# Mutations in an antibody Fv designed against a DUF771 domain-containing protein

The target was the DUF771 domain-containing protein from Brochothrix thermosphacta.

Target sequence: METEIEERLERIEERLKTIENMLKRQNLNNMTNWTVKDLAESTGRSTKYIKDRLVNNEVFMPKLESDGVVIYPEGVGGAININTKKMLHFIEENHSKIFGREVYK

Starting Fv, numbered sequentially along each chain: VH: QVQLQQSGPEDVKPGASVKISCKASGYSFIDRSATFNWVKQSPGKGLEWLAHIYITGYTDYNPSLKSRATLTVDKSSSTVYLELRSLTSEDSSVYYCARDYFLPSGEYSNYWGQGTTVTVSS VL: DIVMTQTPSSLPVSLGDQASISCRSSQSLLFGDSDEYLEWYLQKPGQSPKLLIYKVSNRFSGVPDRFSGSGSGTDFTLKISRVEAEDLGIYYCFQDAFDTETFGAGTKLELK

Modelled complex:
């Protein structure tokens, strides 16, 4: 009886967590622009990983900037602005380079 | 070999601003993956991360700064700056800059400046 | 916001002792990444901090092999197999996995 109740509570907690994650992903995908934190959450990676492998990567940065995928600050330090749809497309085209074993150079 | 040379001590009054410099020399300053961090240490206290800046201009700030800080990069002089505004006695501290980046060999690199003492006194 | 909790705050030792310092993160540093961004620093009196360990267990260049790091998720440990006089000072753990970075409060390694 008590064990059965505990098992049911664990299943309910797991289902709630799943629903919360689904709602979070839906909200992220509806955004027009992302921060680096949003991008990291979308990929399930740390912000450090995303900065090193993608947003501030020397190979990708010129194209990310020129294609308007990312708008970088000028002169004074600040936040960056990521176009959500363009970034998702860039990730699709470059998936193995971004998420490979080593930082792409 | 990378060296980080910080500006000299500052003795200022409450309410003033200071701008601390951190000049990099040696291997490439313009490595876009390089990150410059600013770290505070009050007398007899531990280390507190304040902010970092990438060569791209991307920055993150510790919320404890309450928007009183600005980081800038001057690529032509290989210098990063920390400006702190509206200083109080609680800002009296040593301020370190530190740089992290990948070497061309792929090894991780970490260097610290010598620290800049800021004293806020009435 | 990520809190890094170090224990103990002070660790008195005799030279030649083994020392162990704990660091606990308020949130897991383990993501879908292959790496966890947890570092250890030593600050000797009157000096700038120096990196000892990066990514949990990798010794930084020039760091003696008596230093070792371990752990995962929320719990991390720095061990010194035989303390030498040059090892005395304040040890800090540091996380670099989020948009803001956090030091632990420090552990003072000192002679008893």
């Amino acid at each position: 009886m008590e064990t059965e109740i505990e098992e049911r509570l664990e299943r309910i907690e797991e289902r709630l967590k799943t629903i919360e994650n689904m709602l979070k992903r839906q909200n992220l995908n509806n955004m027009t622009n992302w921060t680096v934190k949003d991008l990291a959450e979308s990929t399930g990676r740390s912000t450090k990983y995303i900065k090193d492998r993608l947003v501030n990567n020397e190979v990708f940065m010129p194209k990310l900037e020129s294609d308007g995928v990312v708008i970088y600050p000028e002169g004074v330090g600040g936040a960056i602005n990521i176009n959500t749809k363009k970034m998702l497309h860039f990730i699709e085209e470059n998936h193995s380079k971004i998420f490979g074993r080593e930082v792409y150079k | 070999q990378v060296q980080l040379q910080q500006s000299g001590p500052e003795d200022v009054k409450p309410g003033a601003s200071v701008k601390i410099s951190c000049k990099a020399s040696g291997y490439s300053f313009i490595d876009r993956s390089a990150t410059f961090n600013w770290v505070k240490q009050s007398p007899g206290k531990g280390l507190e991360w304040l902010a970092h800046i990438y060569i791209t201009g991307y920055t993150d700030y510790n919320p404890s700064l309450k928007s009183r800080a600005t980081l800038t990069v001057d690529k032509s002089s290989s210098t990063v700056y920390l400006e702190l505004r509206s200083l109080t006695s609680e800002d009296s501290s040593v301020y370190y800059c530190a740089r992290d980046y990948f070497l061309p060999s792929g090894e991780y690199s970490n260097y610290w400046g010598q620290g800049t003492t800021v004293t806020v006194s009435s | 916001d990520i809190v890094m909790t170090q224990t103990p705050s002070s660790l008195p030792v005799s030279l030649g002792d083994q020392a162990s310092i704990s660091c606990r993160s308020s949130q897991s540093l383990l993501f879908g990444d292959s790496d966890e961004y947890l570092e250890w620093y030593l600050q000797k009196p009157g000096q700038s901090p120096k990196l000892l360990i990066y990514k949990v267990s990798n010794r930084f260049s020039g760091v003696p092999d008596r230093f070792s790091g371990s752990g995962s998720g929320t719990d991390f440990t720095l061990k010194i197999s035989r303390v030498e006089a040059e090892d005395l000072g304040i040890y800090y753990c540091f996380q670099d996995a989020f948009d803001t970075e956090t030091f632990g409060a420090g552990t003072k390694l000192e002679l008893k």

All structures and effects described here were computational predictions, and none was tested experimentally.

## Round 1: H:T59L

Owing to H:T59L, the modelled complex weakened greatly (H: and L: mark the binder's heavy and light chains; target residues have no prefix). In CDR-H2, H:T59 had rested against G77 and G78 and hydrogen-bonded to the G78 backbone through both main chain and hydroxyl. The mutant could not be placed reliably, but leucine lacks that hydroxyl and may have crowded the loop. The starting design remained the parent sequence.

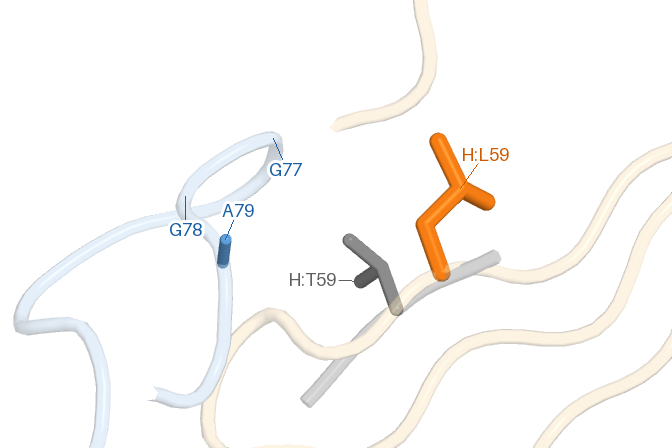
H:T59L beside G77, G78 and A79, with the old side chain gray, the new one orange and target residues blue. Throughout, dashed lines are the polar contacts of just the one model drawn; the text counts only contacts that most of the models share.

## Round 2: H:T56I

H:T56I was predicted to leave the binder binding less tightly, and was discarded. In CDR-H2, H:T56 had hydrogen-bonded to N56 while touching M61 and Y72. No dependable structure emerged, although isoleucine's inability to supply that bond offered a plausible explanation.

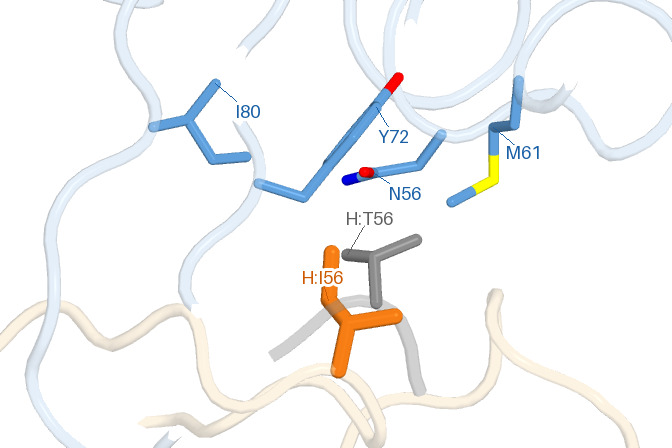
H:T56I with target residues N56, M61, Y72 and I80.

## Round 3: H:R32S, H:Y58D, H:F102L and L:D35E

With these mutations, the binder held the target less firmly in the model, so the parent sequence stood. H:S32 gave up arginine's packing against E58 and M61. H:D58 exchanged tyrosine's contacts with V36 and A79 for a salt bridge to K51. At previously unengaged positions, H:L102 reached D52 and V103, and L:E35 paired with R53. However, H:G57 and H:T59 lost their hydrogen bonds to G78, which may have outweighed those gains.

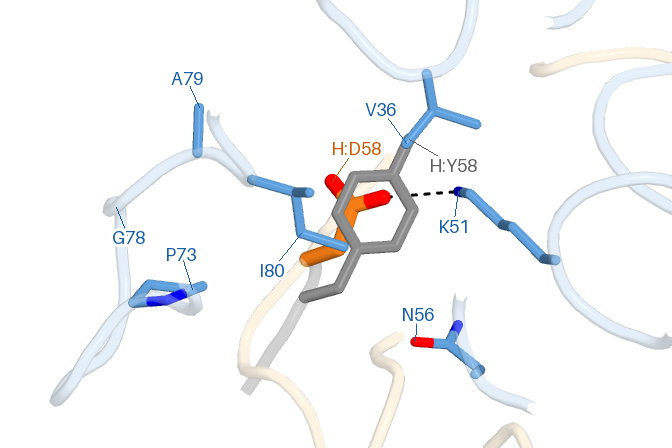
H:Y58D among target residues including V36, K51, G78 and I80.

## Round 4: H:Y54F, L:G32R, L:Y37M and L:F98Y

This set was expected to lower affinity and was not kept. H:F54 preserved the packing against K51 and N56 and added D52, while L:Y98 remained peripheral. L:R32 bonded to the T43 backbone but approached the like-charged R25, and L:M37 lost tyrosine's contact with K48. The binder also shifted on the target, leaving no single mutation identifiable as the cause.

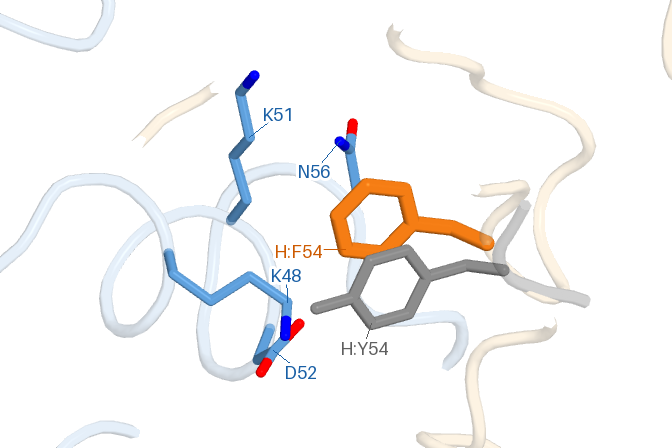
H:Y54F near K48, K51, D52 and N56, with the old binder superimposed on the new pose.

## Round 5: H:Y54V

Through H:Y54V, predicted affinity fell, and tyrosine was retained. Its ring in CDR-H2 had spanned K51 and N56, whereas valine reached only N56. New contacts elsewhere, including a salt bridge from H:R32 to E65, apparently did not compensate for the shorter side chain.

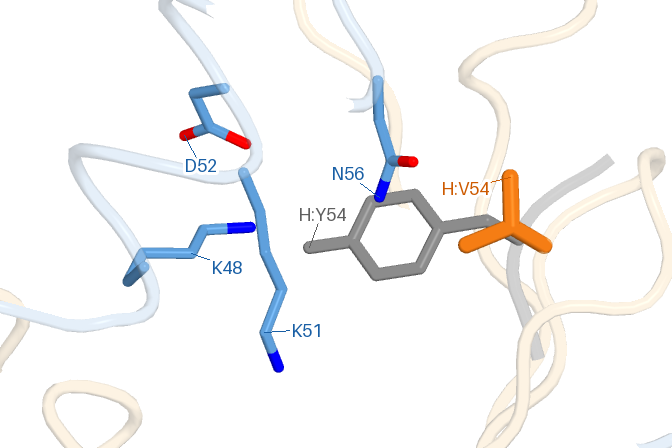
H:Y54V with target residues K48, K51, D52 and N56.

## Round 6: H:Y54T, H:Y58W, H:T59K and L:Y37F

This combination was likely a major setback and was dropped. It altered the tyrosines lying against K51 and K48 and replaced the threonine bonded to G78. Without a trustworthy model of the complex, the damage could not be apportioned, although replacing H:T59 alone had already been costly.

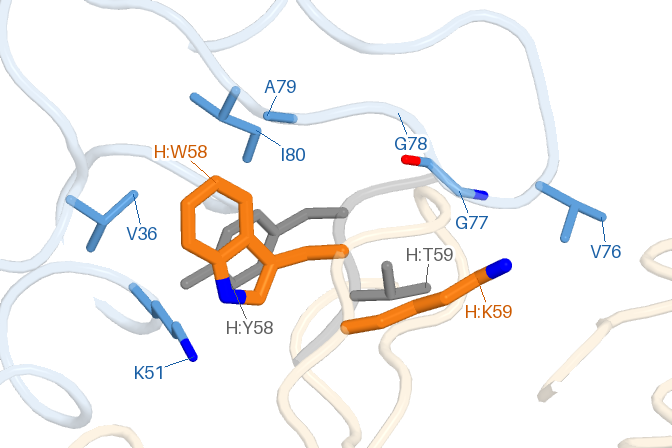
H:Y58W and H:T59K near V36, K51 and the target segment from V76 to I80.

## Round 7: H:F102L, L:F31L, L:D96E and L:D99N

After these mutations, the modelled complex stayed about as stable as before, and the parent sequence was unchanged. L:L31 still lay against R45 and S46, and L:E96 maintained the K48 salt bridge, suggesting that both sites tolerated similar chemistry. H:L102 reached Y104 and L:N99 hydrogen-bonded to T47, while L:G32 lost its backbone bond to G44. Gains and losses may have cancelled.

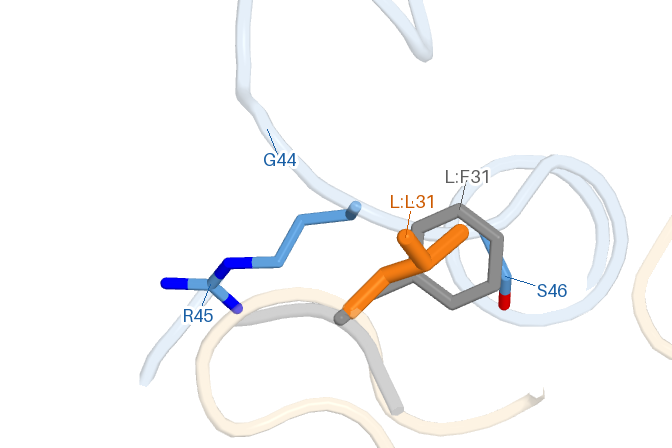
L:F31L beside target residues G44, R45 and S46.

## Round 8: H:Y54N, H:Y58W, L:Y37R and L:F98W

These mutations were predicted to leave the binder binding far less tightly, and none was adopted. The new contacts could not be established. Plausible liabilities included removing the H:Y54 ring from K51 and N56, placing the positive L:R37 near K48, and accommodating bulky tryptophans.

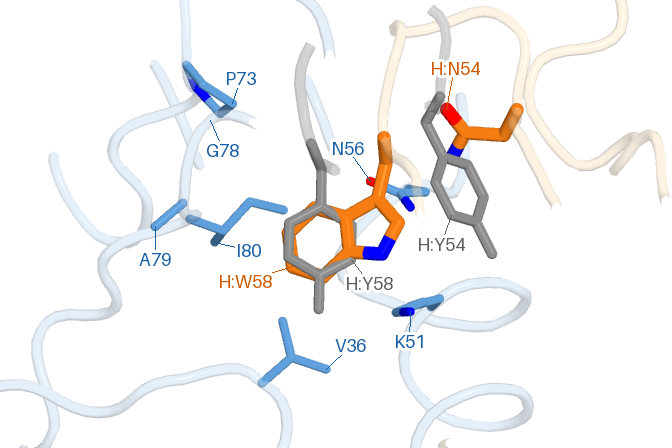
H:Y58W and H:Y54N among target residues including V36, K51, N56 and I80.

## Round 9: L:Y37L

With L:Y37L, the binder held the target far less firmly in the prediction, so tyrosine stayed. This CDR-L1 residue had lain against K48. The mutant's binding geometry was uncertain, but the result suggested that a broad aromatic face suited the lysine's long, charged side chain better than leucine did.

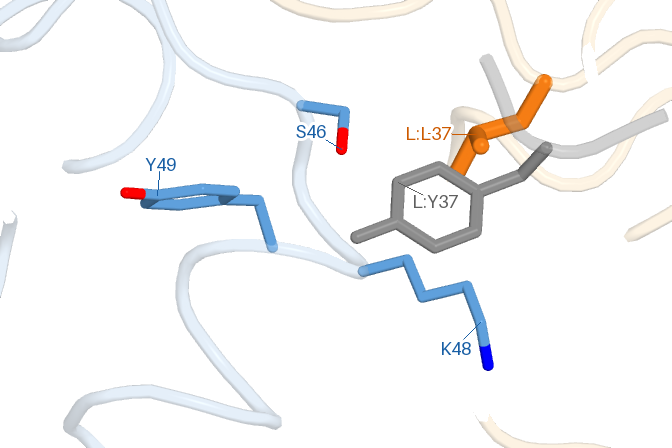
L:Y37L with target residues S46, K48 and Y49.

## Round 10: H:D31S, H:Y58D, L:D33S and L:Y37F

This set was expected to lower affinity and was set aside. H:D31S removed a negative charge near E58, and H:Y58D introduced one near K51, both reasonable electrostatically. However, L:D33 had engaged R45, S46 and Y49, and L:Y37F removed a hydroxyl from the ring against K48. No reliable arrangement emerged to explain the result.

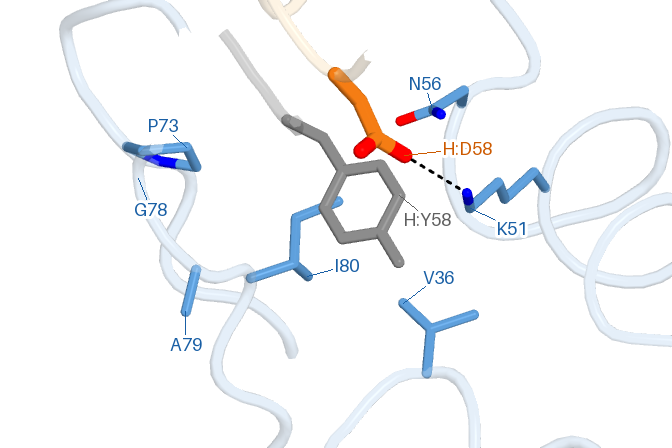
H:Y58D near target residues including K51, N56, A79 and I80.

## Round 11: L:D99E

Through L:D99E, predicted affinity rose, and the mutant became the parent sequence. The CDR-L3 aspartate had only grazed K37, T47 and K51. Glutamate settled against K37, probably helped by its extra methylene, and its backbone hydrogen-bonded to T47. Elsewhere, H:Y54 gained a hydrogen bond to D52.

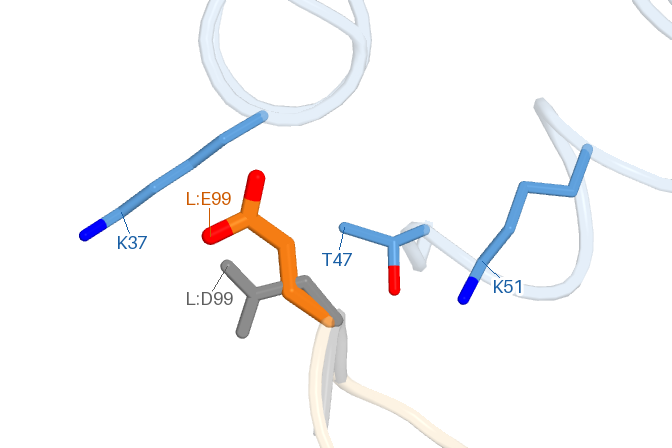
L:D99E with target residues K37, T47 and K51.

## Round 12: H:Y58D, H:F102D, L:G32S and L:F98Y

This combination was likely an improvement, and all four mutations entered the parent sequence. H:D58 lost V36 but stayed against K51 and I80, adding a salt bridge to K51 and a hydrogen bond to N56. L:S32 kept glycine's main-chain bond to G44, added a side-chain bond there and touched R45. H:D102 made no lasting contact, and L:Y98 lost backbone bonds to T47 and K51. Other light-chain bonds to S46 and T47 also lapsed. The new polar contacts may have driven the gain, but no mutation was isolated, and H:Y58D had also appeared in unfavorable sets.

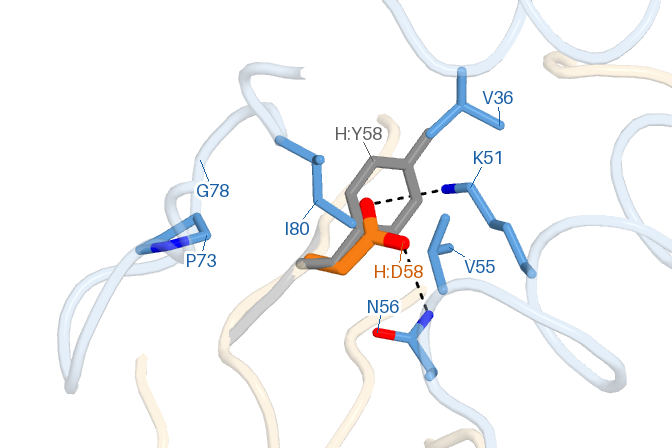
H:Y58D among target residues including K51, V55, N56 and I80.

## Round 13: H:R32S

Owing to H:R32S, the modelled complex strengthened, and the mutation was carried forward. The CDR-H1 arginine had lain across E58 and M61. Serine kept the main-chain bond to E58 and also hydrogen-bonded to the backbones of N56 and E58. H:S33 gained a bond to E58, as did H:G57 to E74, suggesting that the small side chain let the heavy-chain loops sit closer.

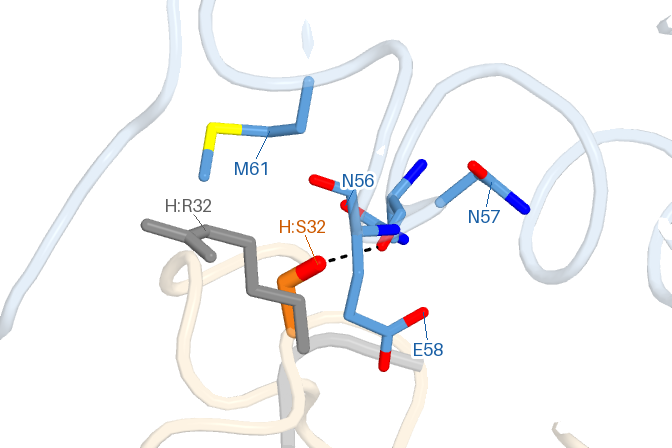
H:R32S with target residues N56, N57, E58 and M61.

## Round 14: H:S32R, H:S33G, H:Y54F and H:T59A

These mutations were predicted to leave the binder binding less tightly, and were rejected. Each removed a hydroxyl. H:R32 touched M61 but lost serine's bonds to N56 and E58, and H:G33 no longer engaged D52 or E58. H:F54 lost the bond to D52, and H:A59 the side-chain bond to G78. Backbone pairing with E74 also disappeared, so the decline plausibly reflected a thinner hydrogen-bond network.

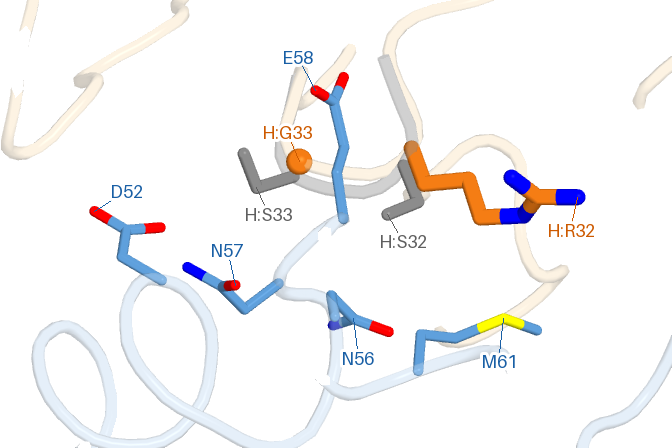
H:S32R and H:S33G near target residues D52, N56, N57, E58 and M61.

## Round 15: H:D60S

With H:D60S, the modelled binder held the target about as firmly, and the parent sequence kept aspartate. The CDR-H2 salt bridge to K51 became a hydrogen bond, and L:E99 lost contact with K37. The charge may have been dispensable because H:D58 already paired with K51.

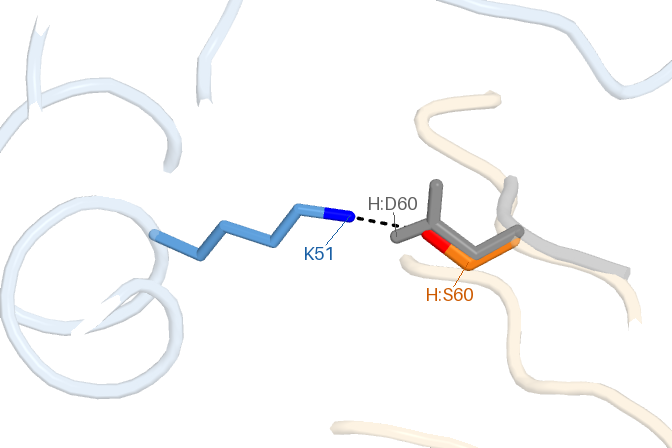
H:D60S beside target residue K51.

## Round 16: H:S32Q

H:S32Q was expected to lower affinity sharply and was not retained. Glutamine leaned on E58 without reproducing serine's hydrogen bonds, and the H:S33 backbone lost its bond to E58. Gains at L:E99 did not compensate. Polarity alone thus seemed insufficient, with glutamine probably too long for the same geometry.

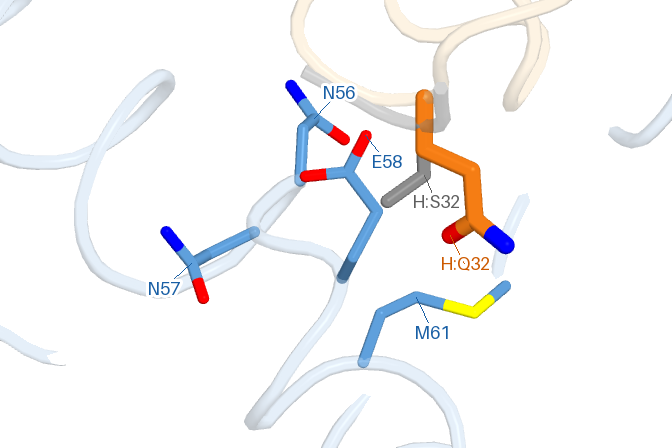
H:S32Q with target residues N56, N57, E58 and M61.

## Round 17: H:I53Q, H:Y54W, L:D33I and L:A97N

Through these mutations, predicted affinity fell steeply, and the parent sequence stood. H:Q53 lost a marginal contact with G77, while H:W54 kept tyrosine's partners and added K48. L:I33 engaged G44 in place of S46 and Y49, and L:N97 lost the backbone pairing with T47. The binder shifted and H:S32 lost bonds to N56 and E58, suggesting disruption well beyond the mutated sites.

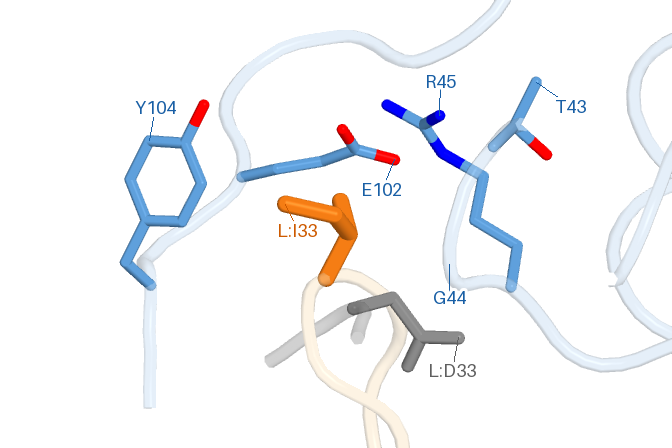
L:D33I near target residues T43, G44, R45, E102 and Y104, with the old binder superimposed on the new pose.

## The design with H:R32S, H:Y58D, H:F102D, L:G32S, L:F98Y and L:D99E

The best design combined rounds 11, 12 and 13. It was predicted to bind far better than the starting Fv, with a confidently modelled interface.

Final sequence: VH: QVQLQQSGPEDVKPGASVKISCKASGYSFIDSSATFNWVKQSPGKGLEWLAHIYITGDTDYNPSLKSRATLTVDKSSSTVYLELRSLTSEDSSVYYCARDYDLPSGEYSNYWGQGTTVTVSS VL: DIVMTQTPSSLPVSLGDQASISCRSSQSLLFSDSDEYLEWYLQKPGQSPKLLIYKVSNRFSGVPDRFSGSGSGTDFTLKISRVEAEDLGIYYCFQDAYETETFGAGTKLELK

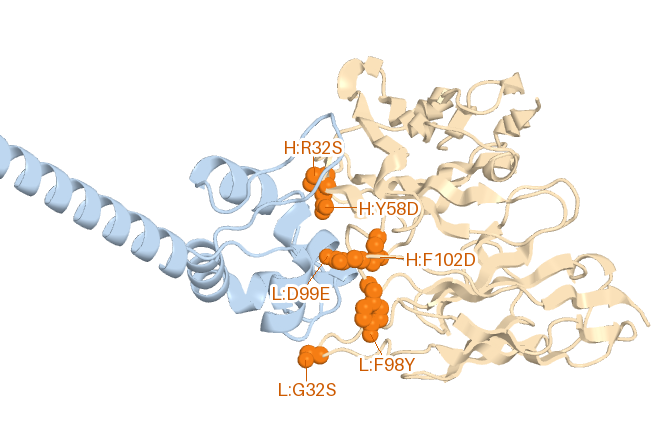
The final complex, with the target pale blue, the binder pale orange and side chains differing from the start as orange spheres.

## What the predictions favored

On the heavy chain, the predictions favored short hydroxyl side chains: serine at H:32 against the N56 and E58 backbones, and threonines at H:56 and H:59 facing N56 and G78. Main-chain bonds from CDR-H2 and the adjoining framework held the target loop from E74 to G78. Tyrosines were preferred at H:54 and L:37, against K51 and K48.

Acidic residues complemented the target's lysines, with H:D58 at K51, L:D96 at K48 and L:E99 near K37. Of these, only L:E99 showed a benefit in isolation, and the additional charge at H:60 appeared optional. The light chain also hydrogen-bonded to the backbone from G44 to T47 through L:S32, L:D33 and L:A97.

The predictions argued against long side chains at H:32, aliphatic replacements for those threonines and tyrosines, and combinations that shifted the binder or sacrificed its hydrogen bonds to the G78 loop for new contacts elsewhere.